Mutating a nanobody against ribosome-binding factor A

The target is ribosome-binding factor A from Myxococcota, possibly a single domain of it: MREERDGGHRHLRLQELVLEELQSLLRDDITDPALVDVEIGAVVLSPDYRHARVHFSLRTPLALGHAAGNPATEAALRGSAERALTRATPFLRARLAEAIDMKRVPELRFVFDGVASSG

The starting binder is a nanobody, numbered sequentially along its chain: QVQLVESGGGLVQAGGSLRLSCAASGNLADFSIVGWYRQTPGSQRELVATIVIPLGDAAGNTNYVDSVKGRFTISGDNAKNTVYLQMSSLKPEDTAVYYCNLIQRYYRDRDAEDYWGQGTQVTVSS

This is the structural model for those sequences.
């Protein structure tokens, strides 16, 4: 495969800044209980900076162990988180615009990476 | 502490319907996962349906095990702190004790609390 040659340092720096800001916002500024277990793991910006894939996972409390691994429970948790992220998107994009010097705030697309157990 | 009380079980003919209720009381938290489970003698409890309930929002998310999809519906009523299982097209193999489970935690608290009701018998005759 040919090597990617788009603006590497700027592109990677912006991805890191967006990732860090989204992680901070979910930790400190979002009050939606459906998002308390959402962890942002990666952000991938499109080459034209118009779209961001925001990878997230759900952290499961230990007491969910009897329900862990059940496809129905995981689907319900995923759906709740996806709706909550959709509701939060205008707030998240406004805060990215304030925090990061970028020409245009990307559209956010959330990508579910699964449910992770603690420890 | 939280108490869960199931009701609505009973004897019904195959093809019939029942609505189970799980009423929650006590120190209810911001985020909860409610599941209906069922158990036959000699088996472990198995999940039937689940609902995730955000605080103050009637919108939840639901899912079902394959054996009940299209026949059972889980729903919630925030005003009554109650979760329902509407069971339709009942089959003899749905005969079991049905239990309500609530998993909750307070906002930003990482510890979860796990509560069970005492169960309600559902018997489906041929």
């Amino acid at each position: 495969m040919r090597e990617e040659r788009d603006g590497g340092h700027r592109h990677l720096r912006l991805q890191e800044l967006v990732l860090e800001e989204l992680q901070s916002l979910l930790r400190d500024d979002i009050t939606d209980p459906a998002l308390v277990d959402v962890e942002i793991g990666a952000v991938v910006l499109s080459p034209d900076y118009r779209h961001a894939r925001v990878h997230f996972s759900l952290r499961t409390p230990l007491a969910l162990g009897h329900a862990a691994g059940n496809p129905a429970t995981e689907a319900a948790l995923r759906g709740s988180a996806e709706r909550a992220l959709t509701r939060a998107t205008p707030f998240l994009r406004a805060r990215l615009a304030e925090a990061i010097d970028m020409k245009r705030v990307p559209e956010l697309r959330f990508v579910f990476d699964g449910v992770a157990s603690s420890g | 502490q939280v108490q869960l009380v199931e009701s609505g079980g009973g004897l019904v003919q195959a093809g019939g319907s029942l609505r189970l209720s799980c009423a929650a009381s006590g120190n209810l938290a911001d985020f909860s996962i409610v599941g209906w489970y069922r158990q036959t003698p000699g088996s472990q409890r198995e999940l039937v349906a689940t609902i995730v309930i955000p605080l103050g929002d009637a919108a939840g998310n639901t899912n079902y095990v394959d054996s009940v999809k299209g026949r059972f519906t889980i729903s919630g009523d925030n005003a009554k702190n109650t979760v329902y299982l509407q069971m339709s097209s009942l089959k003899p193999e749905d005969t079991a004790v049905y239990y309500c489970n609530l998993i909750q935690r307070y906002y930003r608290d990482r510890d979860a609390e796990d509560y069970w009701g005492q169960g309600t018998q559902v018997t489906v005759s041929s």

All structures and changes in binding here are computed predictions, and none has been confirmed by measurement.

1. Q: After the binder mutations Y107S and R108D, does predicted binding to the target go down?

A: Yes, it falls sharply, and no reliable binding pose emerges. In the binder's CDR3, Tyr107 has no steady contact, but Arg108 hydrogen-bonds to the backbone of target Arg27 and Ile30. Aspartate is shorter, oppositely charged and unable to donate those bonds. That makes R108D the likelier cause, though the pair is not separated. The starting design remains the incumbent, the best design so far.

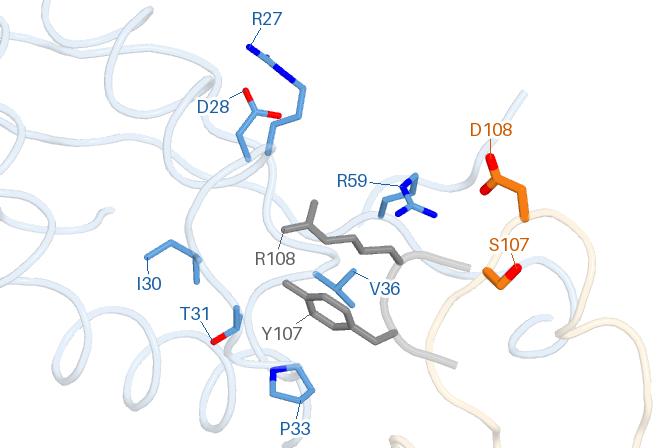
R108D and Y107S overlaid on the incumbent's pose near target Arg27 and Ile30, with old side chains gray, new ones orange and target residues blue. In every panel, a dashed line is a polar contact in that particular model; the text counts only contacts that most of the models share.

2. Q: Is the variant with I33V, L55V, R108G and D114N likely to gain or lose affinity?

A: It is likely to lose a great deal, and is discarded. In the incumbent, binder Ile33 in CDR1 rests against target Leu77, Leu55 has no steady partner, and Asp114 only grazes target Ala63 and His66. Valine shortens the reach toward Leu77, while glycine removes the Arg108 side chain altogether. The variant has no dependable pose, and with four mutations, suspicion of R108G remains an inference.

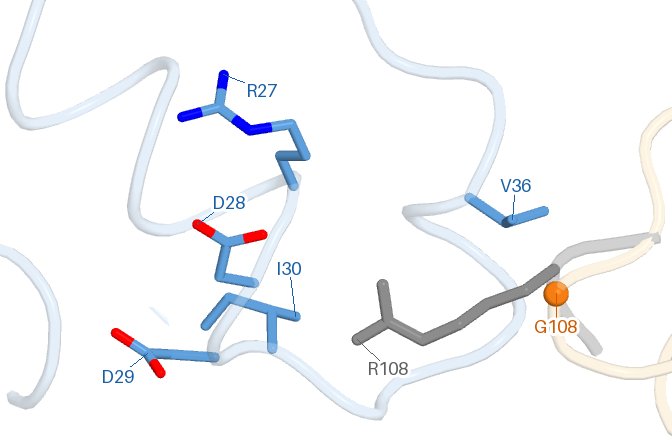
R108G overlaid on the incumbent's pose near target Arg27, Asp28 and Ile30.

3. Q: With F31K, is the binder predicted to become less sticky toward the target?

A: Yes, much less, so the incumbent stays. Binder Phe31 in CDR1 lays its ring against Pro33 and Ala34 of a target helix, whereas the lysine variant finds no convincing pose. These small nonpolar residues probably need a broad hydrophobic partner, which a flexible, charged side chain cannot supply.

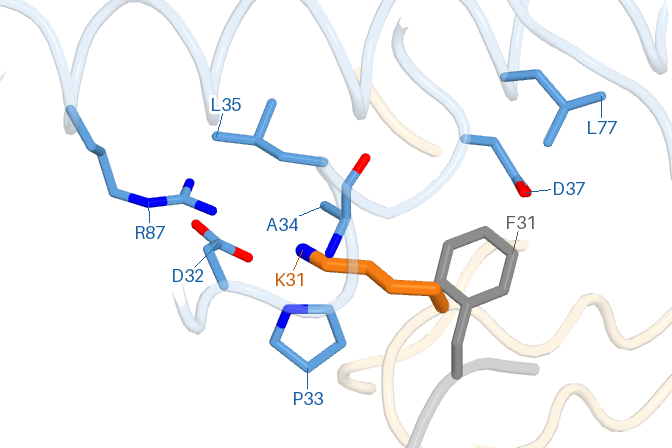
F31K overlaid on the incumbent's pose beside target Pro33 and Ala34.

4. Q: Where does the variant with F31Y, V52A, R105S and D114S stand relative to the incumbent in predicted binding?

A: Far behind, and it is dropped. Tyrosine adds a hydroxyl to the binder ring that covers target Pro33 and Ala34. Alanine shrinks binder Val52, which touches target Ala76, Leu77 and Ser80. Serine cannot reproduce binder Arg105's salt bridge to target Asp37 or its packing on Val36 and Pro61. Binder Asp114 has little contact to lose. No trustworthy pose remains, and the blame cannot be apportioned.

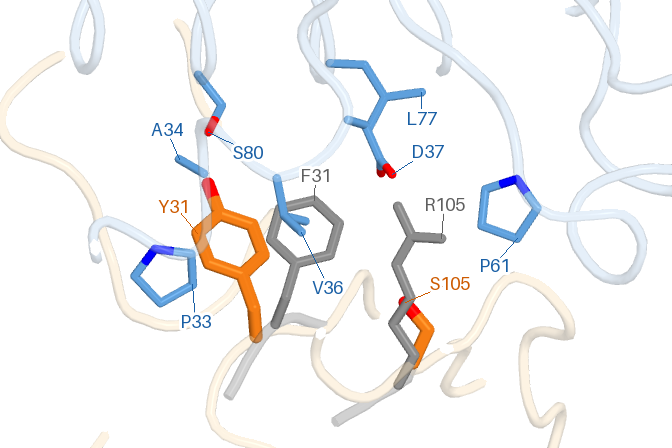
F31Y and R105S overlaid on the incumbent's pose near target Pro33, Ala34 and Asp37.

5. Q: Would V52Y be a step backward for this binder?

A: Yes, predicted binding worsens greatly, and valine stays. Binder Val52 in CDR2 fits against the target helix at Ala76, Leu77 and Ser80. With tyrosine the complex cannot be modelled with confidence, which suggests that this spot has room for a compact hydrophobic group but not for a long aromatic one.

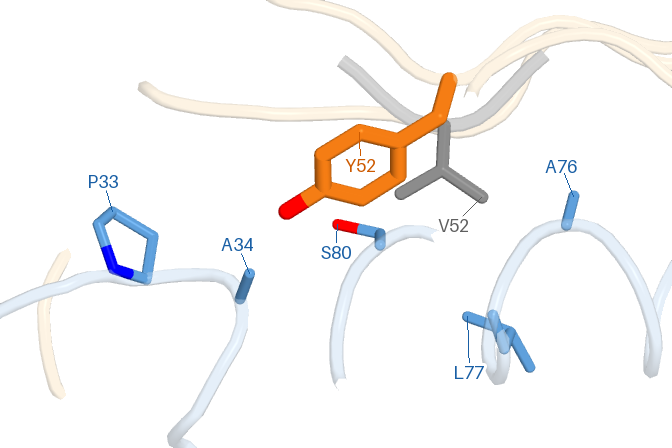
V52Y beside target Ala76, Leu77 and Ser80.

6. Q: After the D57Y mutation, does predicted binding go down?

A: Yes, steeply, and the incumbent is unchanged. Binder Asp57 in CDR2 only brushes target Arg87, yet the tyrosine variant has no reliable pose. So light a contact does not explain the loss. Possibly a negative charge is valuable near that arginine, or the ring disturbs the loop.

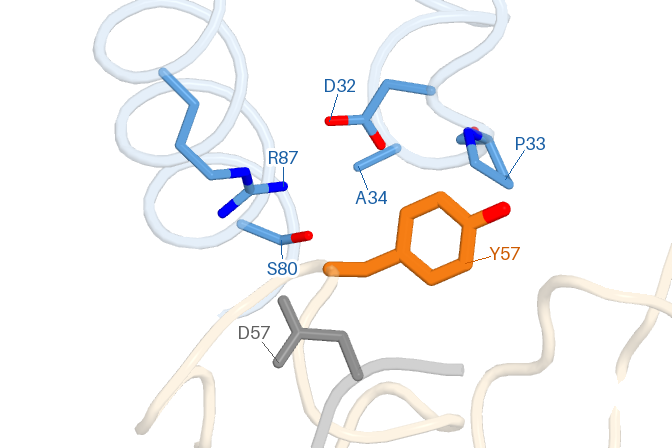
D57Y overlaid on the incumbent's pose near target Ser80 and Arg87.

7. Q: Is the P54S variant likely to gain or lose affinity?

A: It is likely to gain, and becomes the incumbent. Binder Pro54 in CDR2 has no steady contact, and serine just grazes target Ala34. Two hydrogen bonds actually disappear, from binder Asn61 to target Arg83 and from binder Arg108 to the target's Ile30 backbone. The contacts do not account for the gain; removing proline's backbone constraint may let CDR2 settle more comfortably.

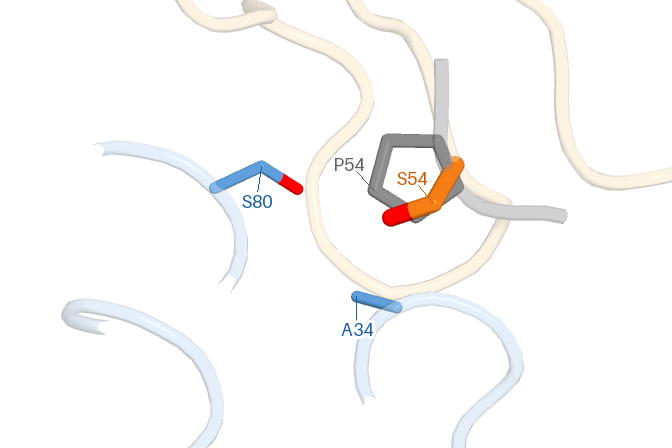
P54S near target Ala34 and Ser80.

8. Q: With N101F, is the binder predicted to become less sticky?

A: Yes, less sticky, so asparagine is kept. Binder Asn101 in CDR3 hydrogen-bonds to target His66, whereas phenylalanine can only lean against it. Binder Tyr37 and Asp114 gain hydrogen bonds to that histidine, yet the variant still falls behind. A small polar side chain seems to suit this position better than a bulky ring.

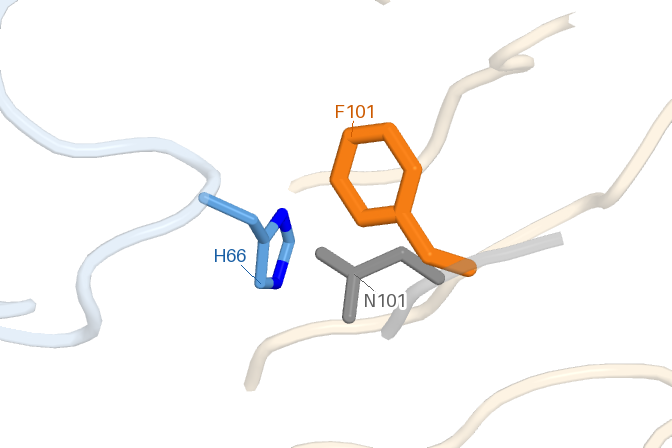
N101F next to target His66.

9. Q: Where does the variant with I103L and R105L stand relative to the incumbent in predicted binding?

A: Behind it, and neither mutation is kept. In CDR3, leucine at 103 touches target Leu64 just as isoleucine does. Leucine at 105, however, gives up arginine's salt bridge to target Asp37 and finds no steady partner. New contacts from binder Tyr37, Tyr107 and Ala112 do not compensate. The lost charge pair is the likelier cause, although R105L is not tested alone.

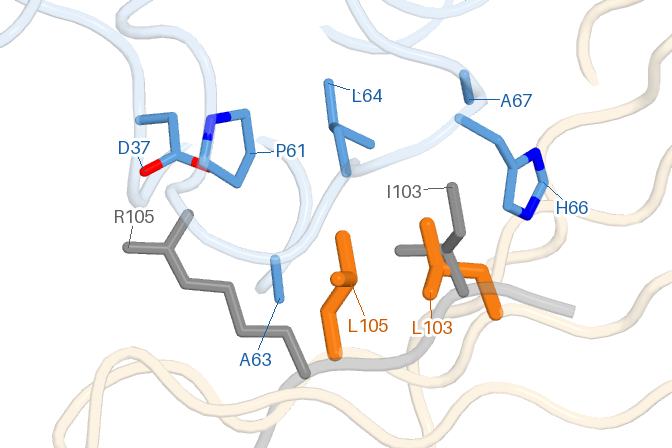
I103L and R105L near target Asp37, Pro61 and Leu64.

10. Q: Would Y107G be a step backward?

A: No, it is a predicted step forward and the new incumbent. Going into this variant, binder Tyr107 hydrogen-bonds to the backbone of target Ile30 and lies against Thr31; glycine merely skims target Val36. Fewer contacts do not explain an improvement, but glycine may let CDR3 bend more favorably. The result also strengthens the suspicion that R108D, rather than losing this ring, hurts variant 1.

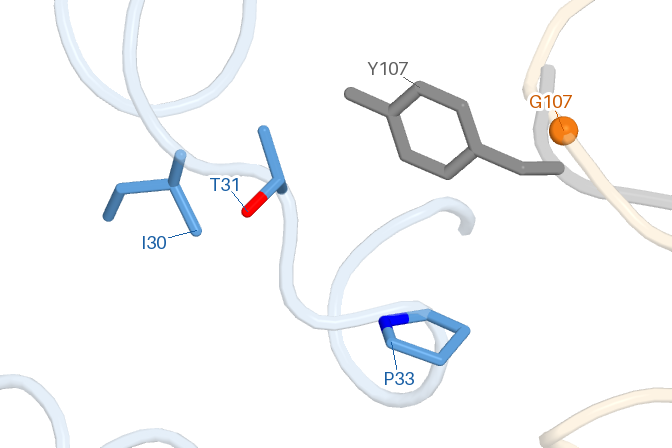
Y107G near target Ile30, Thr31 and Pro33.

11. Q: After the A29G and G56N mutations, does predicted binding go down?

A: No, it goes up, and both are carried forward. Binder position 29 has no steady contact either way. In CDR2, Gly56 hardly reaches target Arg87, while asparagine sits against target Asp32 and hydrogen-bonds to it, as an amide is well suited to do. Binder Arg105 gains a hydrogen bond to the target's Pro33 backbone and packing on Val36. Against that, binder Arg108 loses a bond to the target's Leu26 backbone, and binder Arg110 approaches the similarly charged target Arg59. G56N is the plausible driver, but it is not isolated.

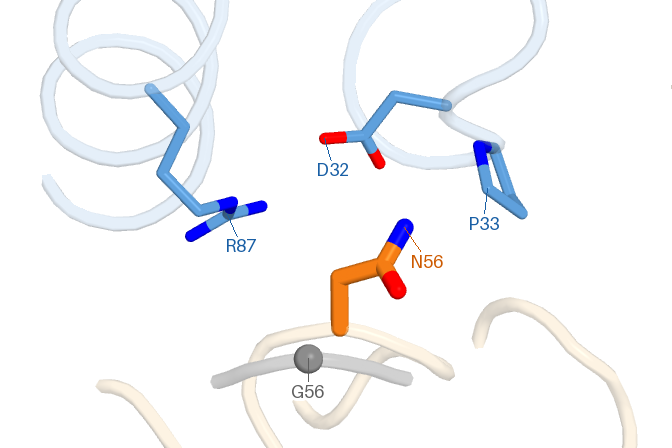
G56N near target Asp32, Pro33 and Arg87.

12. Q: Is the variant with V52Y and R110Y likely to gain or lose affinity?

A: It is likely to lose heavily, and is set aside. Replacing binder Arg110 could relieve repulsion from target Arg59, but tyrosine again displaces Val52 from its seat on target Ala76, Leu77 and Ser80, and no credible pose results. V52Y alone has that effect in variant 5, so little can be learned about R110Y.

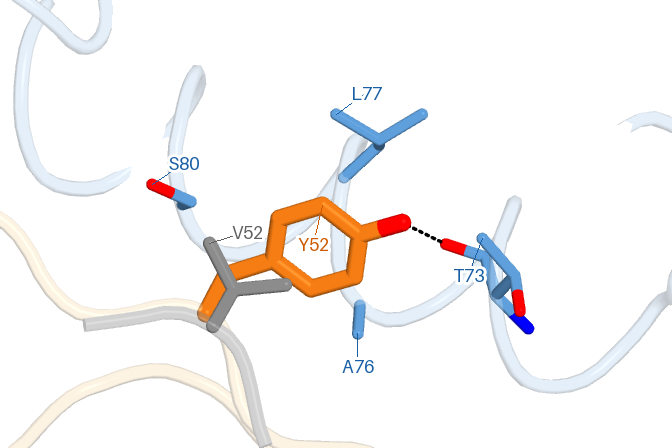
V52Y beside target Thr73, Ala76, Leu77 and Ser80.

13. Q: With N56L, is the binder predicted to become less sticky?

A: Yes, far less, so Asn56 stays. Leucine is similar in size but cannot hydrogen-bond to target Asp32, and the variant yields no reliable pose. Since earlier incumbents manage with glycine here, the missing bond is probably not the whole story. Pressing a hydrophobic group against a charged carboxylate may carry its own penalty.

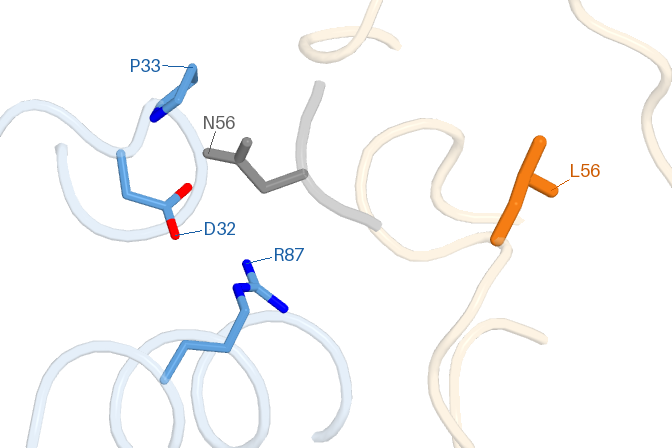
N56L overlaid on the incumbent's pose near target Asp32 and Arg87.

14. Q: Where does the D109S variant stand relative to the incumbent in predicted binding?

A: About level, so the incumbent is retained. Binder Asp109 in CDR3 has no steady contact, and serine only brushes target Val36, consistent with a peripheral position. The hydrogen bond from binder Asn56 to target Asp32 also disappears, suggesting that this bond alone is not decisive.

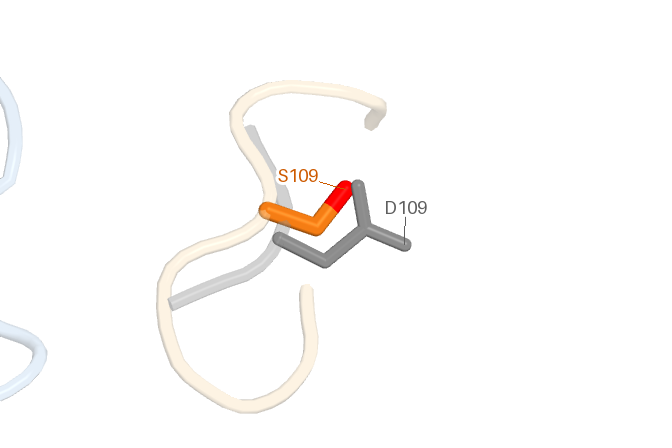
D109S, with no target residue close enough to be drawn.

15. Q: Would A112P be a step backward?

A: Yes, predicted binding worsens, and alanine stays. Binder Ala112 in CDR3 has no steady contact in the incumbent, while proline meets target Pro61. Binder Thr50, Asn56 and Arg108 pick up contacts too. However, Asn56 leaves target Asp32 entirely, and binder Arg105 loses its bond to the target's Pro33 backbone. Proline's rigidity may shift the binder, buying local packing at the expense of the fit elsewhere.

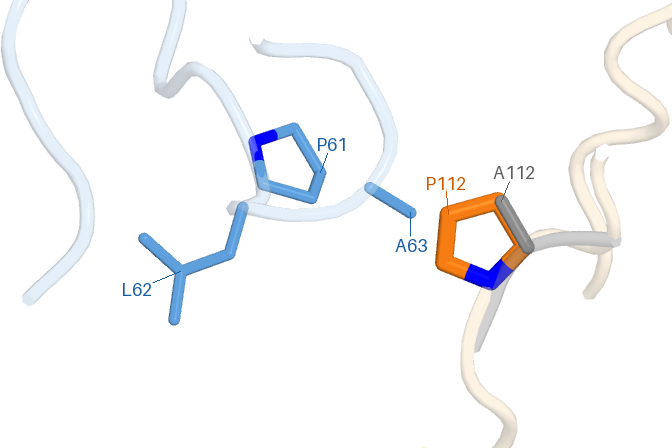
A112P near target Pro61, Leu62 and Ala63.

16. Q: After S32L, T50L, L55V and D114N, does predicted binding go down?

A: No, it goes up, and all four are kept. In CDR2, Thr50 only skims the target helix, whereas leucine packs against its Thr73 and Ala76, plausibly filling a gap with nonpolar bulk. Binder Val55 keeps leucine's contact with target Pro33, Asn114 settles against target Ala63, and position 32 still has no steady partner. Binder Ile33, Tyr37 and Asn56 gain contacts with target Pro61, Ala67 and Arg87, respectively, while a few others lapse, including binder Asn101's bond to target His66. No single mutation can take the credit.

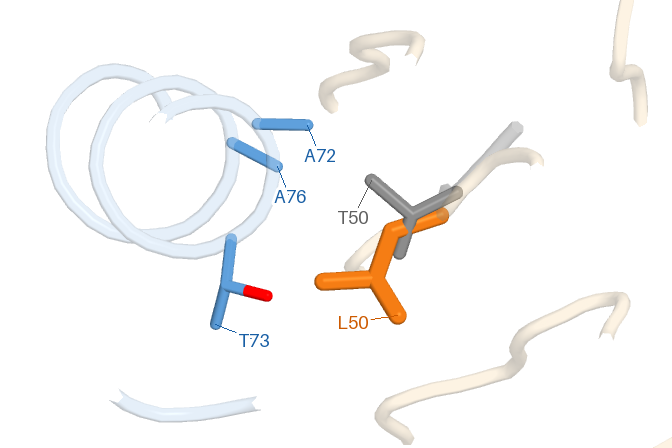
T50L beside target Ala72, Thr73 and Ala76.

This last variant is the best overall, predicted to bind far better than the start and modelled with a confident interface. It carries A29G, S32L, T50L, P54S, L55V, G56N, Y107G and D114N.

Its sequence is: QVQLVESGGGLVQAGGSLRLSCAASGNLGDFLIVGWYRQTPGSQRELVALIVISVNDAAGNTNYVDSVKGRFTISGDNAKNTVYLQMSSLKPEDTAVYYCNLIQRYGRDRDAENYWGQGTQVTVSS

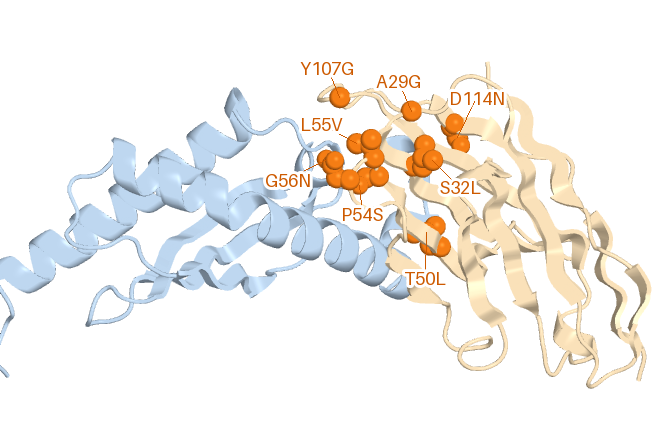
The whole final complex, with the target pale blue, the binder pale orange and the side chains that differ from the start as orange spheres.

The predictions favor a hydrophobic center on the binder. Phe31 covers target Pro33 and Ala34, compact Val52 and the larger Leu50 lie along the target helix from Thr73 to Ser80, and Ile33 and Ile103 meet target Pro61 and Leu64.

Around that center, they favor matched polar groups: binder Arg105 for target Asp37, Arg108 for the target backbone at Arg27 and Ile30, Asn56 beside target Asp32, and Asp57, which in the final model forms salt bridges with target Arg83 and Arg87. The evidence for the two binder arginines comes only from combined mutations. Serine at 54 and glycine at 107 are also preferred, perhaps for the loop shapes they allow.

The predictions argue against lysine at binder position 31, bulky rings at 52, 57 and 101, leucine at 56, proline at 112, and removing Arg105 or Arg108.